Reading a Nanobody Interface: Fitting Loops to a Greasy Groove Ringed by Charge

The site considered here poses a mixed chemical problem. It has a greasy patch that wants close-fitting nonpolar side chains, a rim of acids and lysines that wants opposite charges, and a loop whose exposed backbone wants hydrogen-bonding partners. One small binder has to satisfy all three at once. The target is the N-terminal domain of the bacterial co-chaperone DjlA, a partner of the chaperone DnaK, and the binder is a nanobody. Every structure and every binding effect described below was computed by models, and none was measured at the bench.

Target sequence: MEVPMTREDQIQVCKLVAQAIFIDGQLTDNEMQMFDRLLSHFEITPPEKKIIVARNLDDDVSAMAQAIQGEDAKIEALVQLAQAISADGRTTGSERDILLRCAGAMGIPSEKLKEIVAPHMILD
Starting nanobody sequence: QVQLQESGGGLVQAGESLRLSCAASGGTSSIMSMGWFRQAPGKEREFVASIRLKSGRTYAMDFVKGRFTISRDNSKNTLYLQMNSLKPEDTAVYYCAATEGIIPLRDEDDVDYWGQGTQVTVSS

Here is the predicted structure of the unmutated complex.
């Protein structure tokens, strides 16, 4: 039975993507555009955006990934992460590590991860 | 508590230059980005330029690219806006802004702290 993505999970997906792309230093215009598209996709309001981009020094991508509860939301998060980090056609080792850590925290095996992200990027 | 204080505004003729300064004080270690917004008479406040403090990466609106340069002096905790080739259309109150959020500062809704504003008037 398919369970719709909750608003809580939609917000957590956005938080995870924001942490992954903005904390790693240099941000490209393409990654910014992808993030803006994500916010538009979930119809994120200005108050919700404030929560999503708030700095939290204790936040960790693994913990944020574990907070996502719905299986469809986990897959969506990994797709959105892959799209964001591969926006320029290049992916750094630290960006791939973040993707792998998030999938691990979600309990998603690396082979399934490769299938989920194949349309957007290539994992070894 | 973060406080922002602008200076350097005034009246100039078209084609001249001004440099605005913004001194930041109070718990400034949490600030991730700083920038400038402006509000012309009868208009909505609009983004001009910003800088991410850690990386030094800048963002600016097209209407000021090539004419305005944002920079900072980390030793003095001071943000600058160098405004060259000023036009009457640049007449506005200029506001210093800062955010603790992880996203680059480009949207008024992302601002956490505002300065009082400094008037810039460009006559023909």
């Amino acid at each position: 039975m398919e369970v719709p993505m909750t608003r809580e999970d939609q917000i957590q997906v956005c938080k995870l993507v924001a942490q992954a792309i903005f904390i790693d230093g240099q941000l490209t215009d393409n990654e910014m555009q992808m993030f803006d598209r994500l916010l538009s996709h979930f119809e994120i309001t200005p108050p919700e955006k404030k929560i999503i981009v708030a700095r939290n020094l204790d936040d960790d991508v693994s913990a944020m990934a574990q907070a996502i509860q719905g299986e469809d939301a986990k897959i969506e998060a990994l797709v959105q992460l892959a799209q964001a980090i591969s926006a320029d056609g290049r992916t750094t080792g630290s960006e791939r590590d973040i993707l792998l850590r998030c999938a691990g925290a979600m309990g998603i095996p690396s082979e399934k991860l490769k299938e989920i992200v194949a349309p957007h990027m290539i994992l070894d | 508590q973060v406080q922002l204080q602008e200076s350097g505004g005034g009246l100039v003729q078209a084609g001249e230059s001004l440099r605005l300064s913004c001194a930041a004080s109070g718990g400034t270690s949490s600030i991730m980005s700083m920038g400038w917004f402006r509000q012309a008479p009868g208009k909505e406040r609009e983004f001009v330029a910003s800088i991410r403090l850690k990386s030094g990466r800048t963002y600016a609106m097209d209407f000021v690219k090539g004419r305005f340069t944002i920079s900072r002096d980390n030793s003095k905790n001071t943000l600058y806006l160098q405004m060259n080739s000023l036009k009457p259309e640049d007449t506005a109150v200029y506001y210093c802004a800062a955010t603790e959020g992880i996203i680059p500062l480009r949207d008024e809704d992302d601002v956490d702290y505002w300065g009082q504003g400094t008037q810039v008037t460009v006559s023909s």

Residues are numbered sequentially along each chain. On the target, A18, F22, I23 and V53 formed the greasy patch, with L27 and M32 extending it. D29 and D36 supplied negative charge, K49 and K50 positive charge, and R55 sat at the edge. The starting nanobody laid its long CDR3 across the patch and the lysines, while CDR1 and CDR2 covered R55 and the loop from G25 to D29. Each mutant below was compared with the parent, meaning the best design so far.

1. The first mutant carried one CDR1 mutation, I31S, which replaced a greasy side chain with a small polar one. In the parent, I31 had no steady contact with the target. Scored by the model, the I31S variant was detrimental, so the parent stayed as it was. The mutant's interface could not be modelled with confidence, and since I31 had touched nothing steadily, the contacts do not explain the loss.

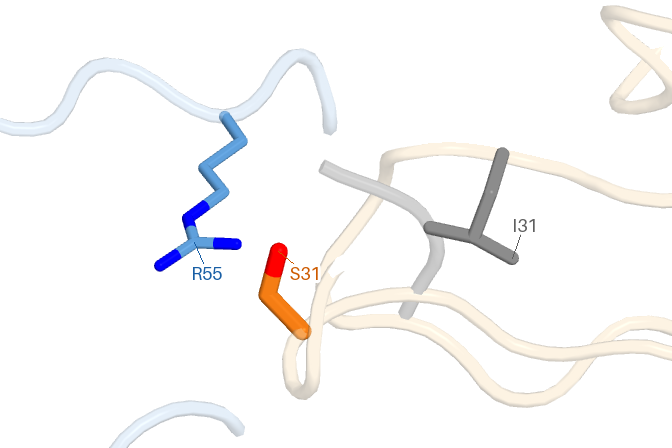
The I31S mutation laid onto the parent's pose, with the old side chain in gray, the new one in orange and target residue R55 in blue. Each close-up shows one of several predicted models, with close polar atoms joined by dashes; only those that persist from model to model count as bonds in the text.

2. The next mutant combined I31S with two CDR2 mutations, L53W and R57K. Neither I31 nor L53 had a steady contact, but R57 hydrogen-bonded to the backbone of target L27 and formed a salt bridge with target D29. So here's the deal with this triple variant: it was predicted to bind the target worse than the parent, which was kept. No reliable set of new contacts emerged. Lysine keeps arginine's positive charge but has fewer groups for hydrogen bonding, which may have hurt at position 57. I31S alone had also been unfavorable, however, so the blame cannot be assigned.

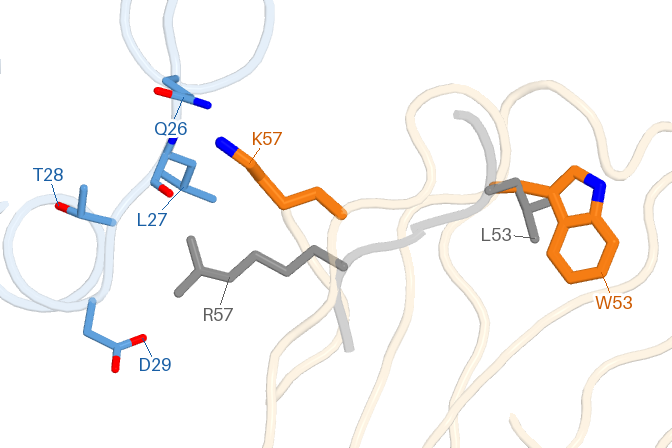
The R57K and L53W mutations in CDR2, near target residues Q26, L27, T28 and D29.

3. L53W was then made alone, exchanging a mid-sized greasy residue in CDR2 for a large aromatic one. L53 had no steady contact with the target. With L53W, the predicted hold of the binder on the target was about the same, and the parent was not replaced. W53 made no steady contact either, which fits the neutral result.

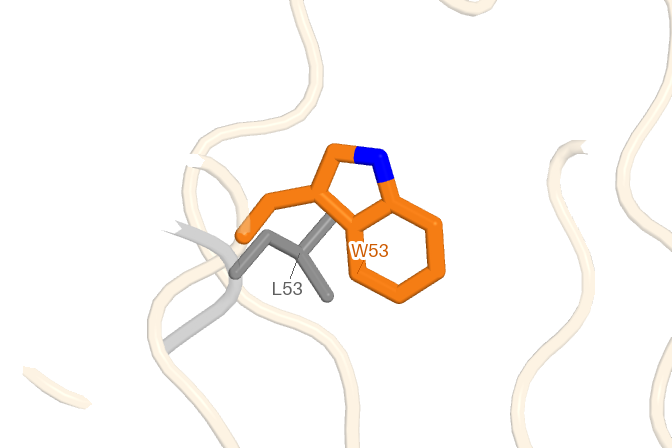
The L53W mutation in CDR2, with no target residue close enough to be drawn.

4. I102L changed the center of CDR3. I102 packed against target A18, F22, I23, V53 and R55, and its backbone hydrogen-bonded with the backbone of V53. Scored by the model, the I102L variant was strongly detrimental, and the parent stayed. The mutant had no trustworthy pose from which to read contacts. Leucine is as greasy as isoleucine and the same size, so the likely difference is shape: the greasy patch may not have accommodated leucine's different branching.

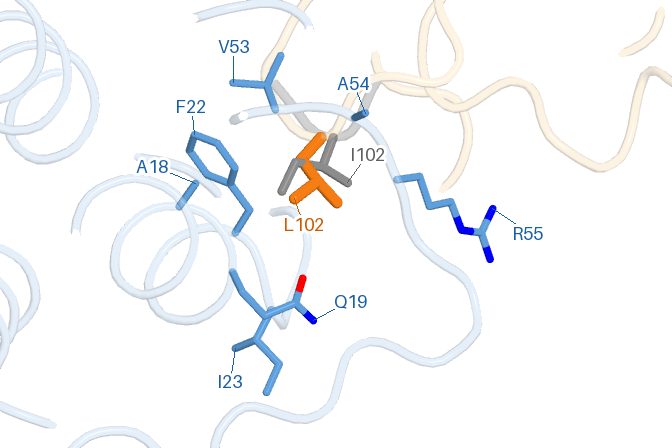
The I102L mutation in CDR3, surrounded by target residues A18, Q19, F22, I23, V53, A54 and R55.

5. Three mutations came together here: I31S in CDR1, and E100D and I103A in CDR3. I31 had no steady contact, E100 only grazed target R55, and I103 packed on target F22, F35 and V53. So here's the deal with this triple variant: it was predicted to bind the target better, and it became the new parent. S31 now hydrogen-bonded to R55, D100 still only brushed R55, and A103 kept F22 and V53 but gave up F35. There were costs too: the binder's own M32 no longer packed on R55, and the binder's R106 came close to the like-charged K49 of the target. The new polar contact at S31 may have helped, but I31S alone had been unfavorable, so the gain belongs to the combination.

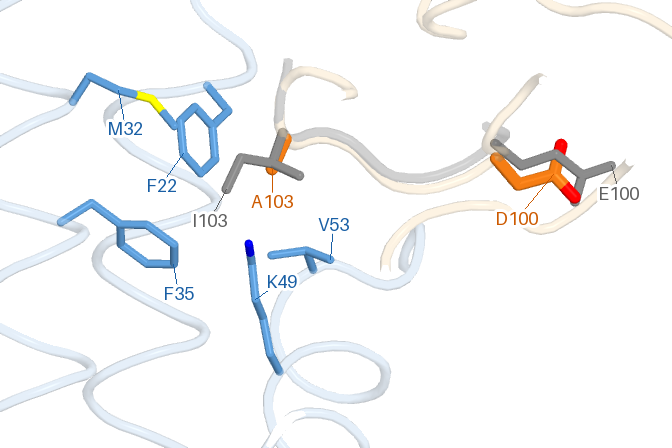
The I103A and E100D mutations in CDR3, with target residues F22, M32, F35, K49 and V53.

6. This mutant carried K54L in CDR2 and G101F and P104V in CDR3. K54 lightly touched target I23, G101 lay against V53, A54 and R55 without substantial packing, and P104 packed on F22, L27 and M32. With K54L, G101F and P104V, the predicted hold of the binder on the target loosened greatly, and the parent was retained. None of the three new side chains could be placed confidently. Phenylalanine is far larger than glycine, so crowding at position 101 is a plausible cause, though the three mutations were never separated.

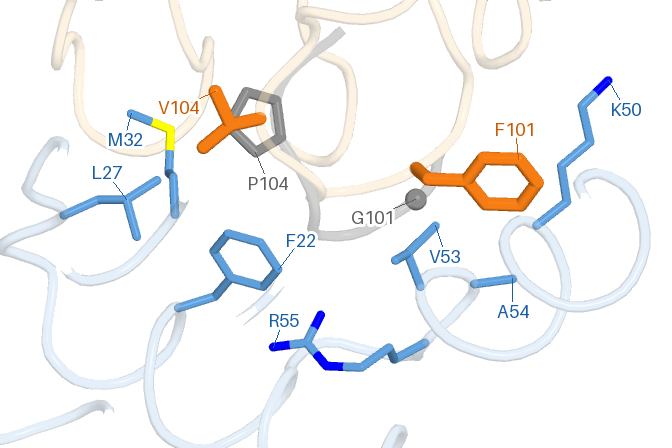
The P104V and G101F mutations in CDR3, with target residues F22, L27, M32, K50, V53, A54 and R55.

7. L53W returned, now with S55G in CDR2 and D107E in CDR3. L53 and D107 had no steady contacts, and S55 only skimmed target G25. Scored by the model, the L53W, S55G, D107E variant was beneficial, and it became the new parent. W53 now packed on target I23 and R55, E107 formed a salt bridge with K49, and the backbone of S31 gained a hydrogen bond to R55. G55 had no steady contact. Glutamate is longer than aspartate, which may have let its charge reach K49. Still, the improvement belongs to the set, and L53W alone had been neutral in the starting design.

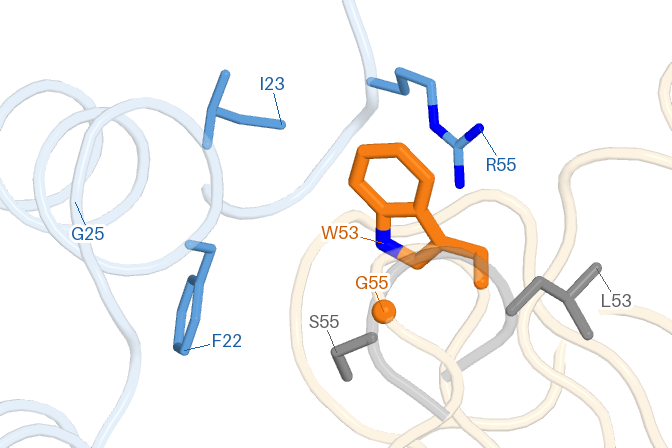
The L53W and S55G mutations in CDR2, with target residues F22, I23, G25 and R55.

8. V111I enlarged a CDR3 side chain only slightly. V111 contributed through its backbone, which hydrogen-bonded to target K50. So here's the deal with the V111I variant: it was predicted to bind the target far worse, and the parent stood. I111 only grazed K50. Contacts were lost elsewhere as well: the salt bridge from R57 to D29, the packing of D109 on P46, and the backbone hydrogen bond from D110 to K50. The simplest inference is that even a little extra bulk disturbed this stretch of the loop.

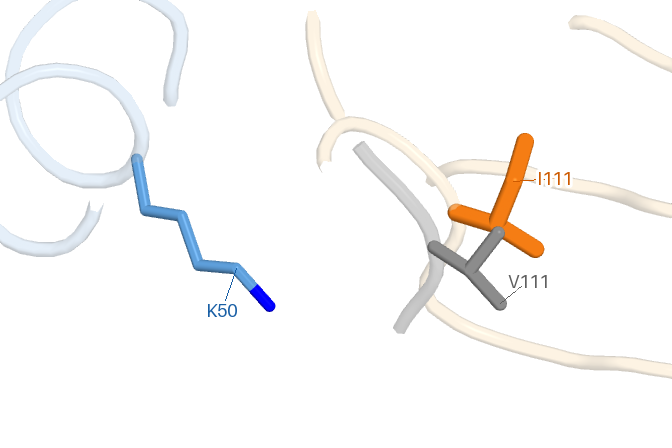
The V111I mutation in CDR3, beside target residue K50.

9. D100W replaced a small acid in CDR3 with the largest aromatic residue. In the parent, the backbone of D100 hydrogen-bonded to target R55. With D100W, the predicted hold of the binder on the target loosened greatly, and the parent was kept. W100 made only slight contact with A54 and R55. In CDR2, W53 lost its packing on I23, K54 its hydrogen bond to the backbone of I23, and R57 its hydrogen bond to the backbone of L27. Tryptophan's bulk probably did not fit here.

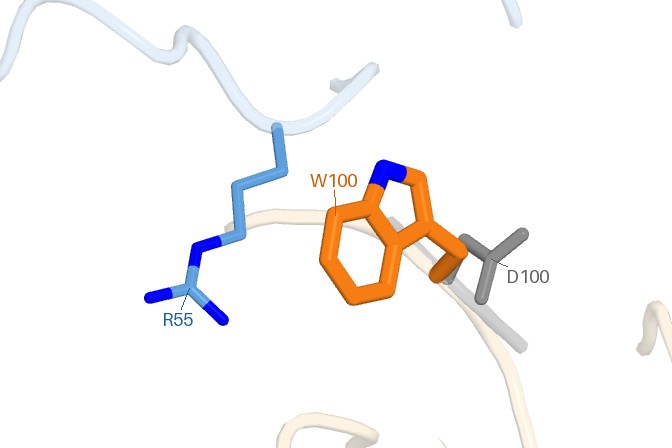
The D100W mutation in CDR3, with target residue R55.

10. Three mutations were combined: S31D in CDR1, and P104E and D110S in CDR3. S31 hydrogen-bonded to target R55, partly through its backbone. P104 packed on F22, L27 and M32, while D110 formed a salt bridge with K49 and a backbone hydrogen bond to K50. Scored by the model, the S31D, P104E, D110S variant was strongly detrimental, leaving the parent in place. No dependable contacts could be assigned to the new residues. A charged glutamate is a poor match for the greasy surroundings of P104, which may have contributed, but the mutations cannot be told apart.

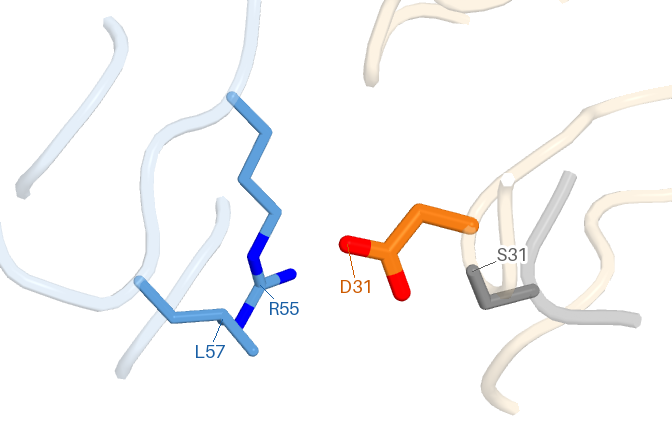
The S31D mutation in CDR1, with target residues R55 and L57.

11. V111Y put a large aromatic side chain at position 111, where the valine's backbone hydrogen-bonded to target K50. So here's the deal with the V111Y variant: it was predicted to bind the target far worse, and the parent remained. The model gave no reliable placement for Y111. Tyrosine is much larger than valine, so excess bulk is again the likely problem.

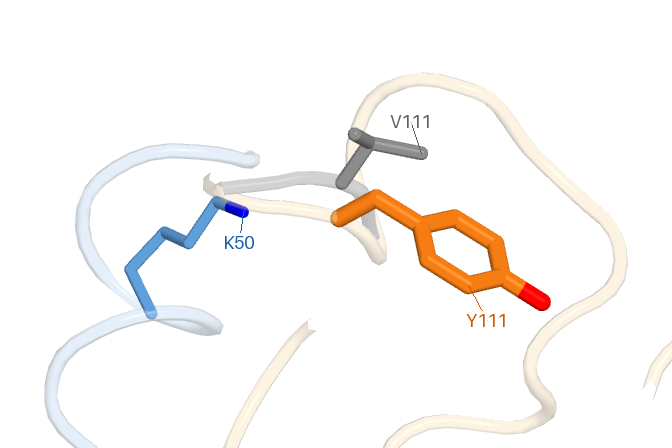
The V111Y mutation in CDR3 laid onto the parent's pose, with target residue K50.

12. R52Y swapped a charged CDR2 side chain for an aromatic one. R52 hydrogen-bonded to the backbone of target F22 and packed on L27. With R52Y, the predicted hold of the binder on the target tightened, and this mutant became the new parent. Y52 kept the packing on L27 but not the hydrogen bond to F22. The neighboring K54 picked up hydrogen bonds to the backbones of F22 and G25. An aromatic ring probably suits greasy L27 better than a charged arginine does.

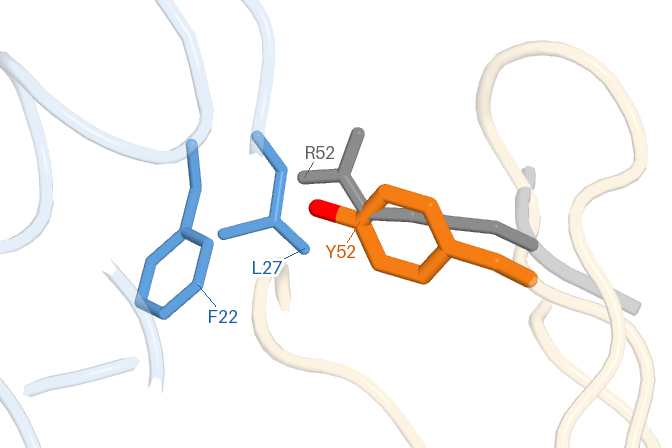
The R52Y mutation in CDR2, with target residues F22 and L27.

13. This mutant combined Y52M in CDR2 with P104V and V111A in CDR3. Y52 packed on target L27, P104 on F22, L27 and M32, and the backbone of V111 hydrogen-bonded to K50. Scored by the model, the Y52M, P104V, V111A variant was strongly detrimental, so the parent was unchanged. M52 packed on F22 and L27, and V104 on F22 and V53, but A111 had no steady contact. The binder's Y59 gained packing on target M32, while W53 lost I23 and K54 lost its hydrogen bonds to the backbones of F22 and I23. The new greasy contacts evidently did not make up for these losses, but no single mutation can be blamed.

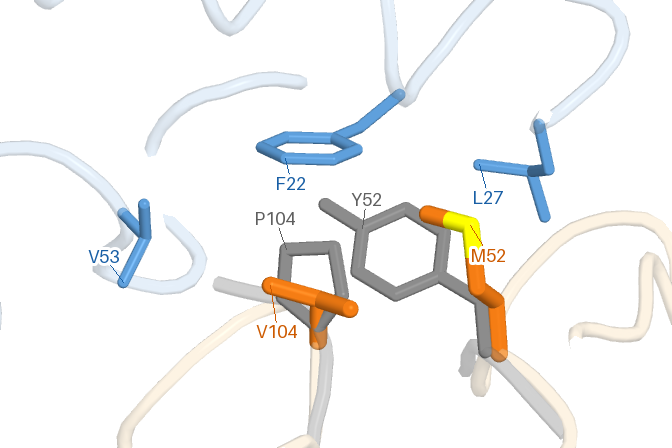
The P104V and Y52M mutations, with the old binder laid onto the new pose, near target residues F22, L27 and V53.

14. Y52I tested position 52 alone, replacing the aromatic ring that packed on target L27 with a smaller, branched greasy side chain. So here's the deal with the Y52I variant: it was predicted to bind the target far worse, and the parent held its place. I52 still packed on L27. However, W53 no longer packed on I23 or R55, and the backbone of S31 lost its hydrogen bond to R55. Greasiness alone was apparently not enough, and the aromatic ring may help keep its neighbors in place.

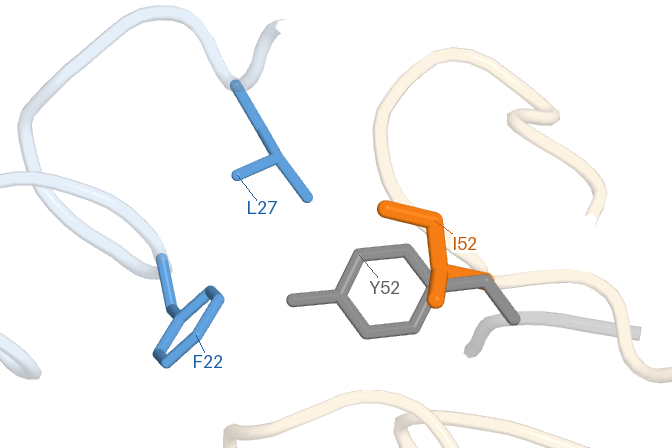
The Y52I mutation in CDR2, with target residues F22 and L27.

15. The last mutant carried Y59W in CDR2 and V111D and D112G in CDR3. Y59 only grazed target L27, the backbone of V111 hydrogen-bonded to K50, and D112 formed a salt bridge with K50. With Y59W, V111D and D112G, the predicted hold of the binder on the target loosened greatly, and the parent was retained. W59 packed on L27, and D111 packed on K50 and formed a salt bridge with it, but G112 had no steady contact. Elsewhere, W53 lost R55, K54 lost the backbone of F22, and D109 lost P46. The acid facing K50 had in effect moved rather than been added, which may be why it brought no benefit.

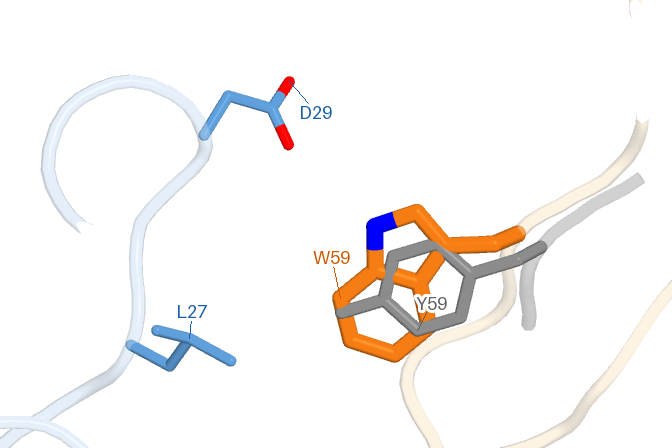
The Y59W mutation in CDR2, with target residues L27 and D29.

The best design overall was therefore the R52Y mutant of paragraph 12, predicted to bind far better than the starting nanobody. It differed from the start by I31S, R52Y, L53W, S55G, E100D, I103A and D107E.

Final nanobody sequence: QVQLQESGGGLVQAGESLRLSCAASGGTSSSMSMGWFRQAPGKEREFVASIYWKGGRTYAMDFVKGRFTISRDNSKNTLYLQMNSLKPEDTAVYYCAATDGIAPLREEDDVDYWGQGTQVTVSS

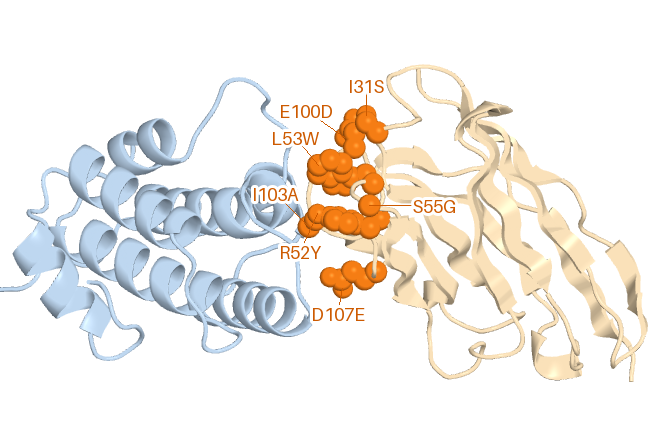
The whole final complex, with the target in pale blue, the binder in pale orange and the side chains that differ from the start as orange spheres.

What this target wants from a binder, as far as the predictions go, is a precise greasy center held by charged and hydrogen-bonding edges. At the center, they favor isoleucine at 102 against A18, F22, I23 and V53, since even leucine was far worse. Alanine at 103 was compatible with a better design, though it arrived in company. Proline at 104 is best kept against F22, L27 and M32: valine and glutamate appeared there only in poor combinations, so the evidence is suggestive.

In CDR2, the predictions favor an aromatic tyrosine at 52 over L27, ahead of arginine and well ahead of isoleucine. Tryptophan at 53 can cover I23 and R55, but it did nothing alone in the starting design, so its value seems to depend on its surroundings. Lysine at 54 and arginine at 57 serve the exposed backbone from F22 to L27, and R57 also pairs with D29. Their replacements were tried only in groups, all of them unfavorable.

Along the charged rim, acids at 107, 110 and 112 suit K49 and K50, while R106 pairs with D36, a contact no mutation tested directly. Position 111 favors valine: isoleucine and tyrosine were each far worse alone, and alanine and aspartate fared no better in combinations. A small residue suits position 100, where tryptophan was far worse. Serine at 31 can bond to R55, but it was unfavorable alone at the start and helpful only as part of a set. Above all, the predictions advise against adding bulk to the tight parts of CDR3, or trading away an established contact for a new one nearby.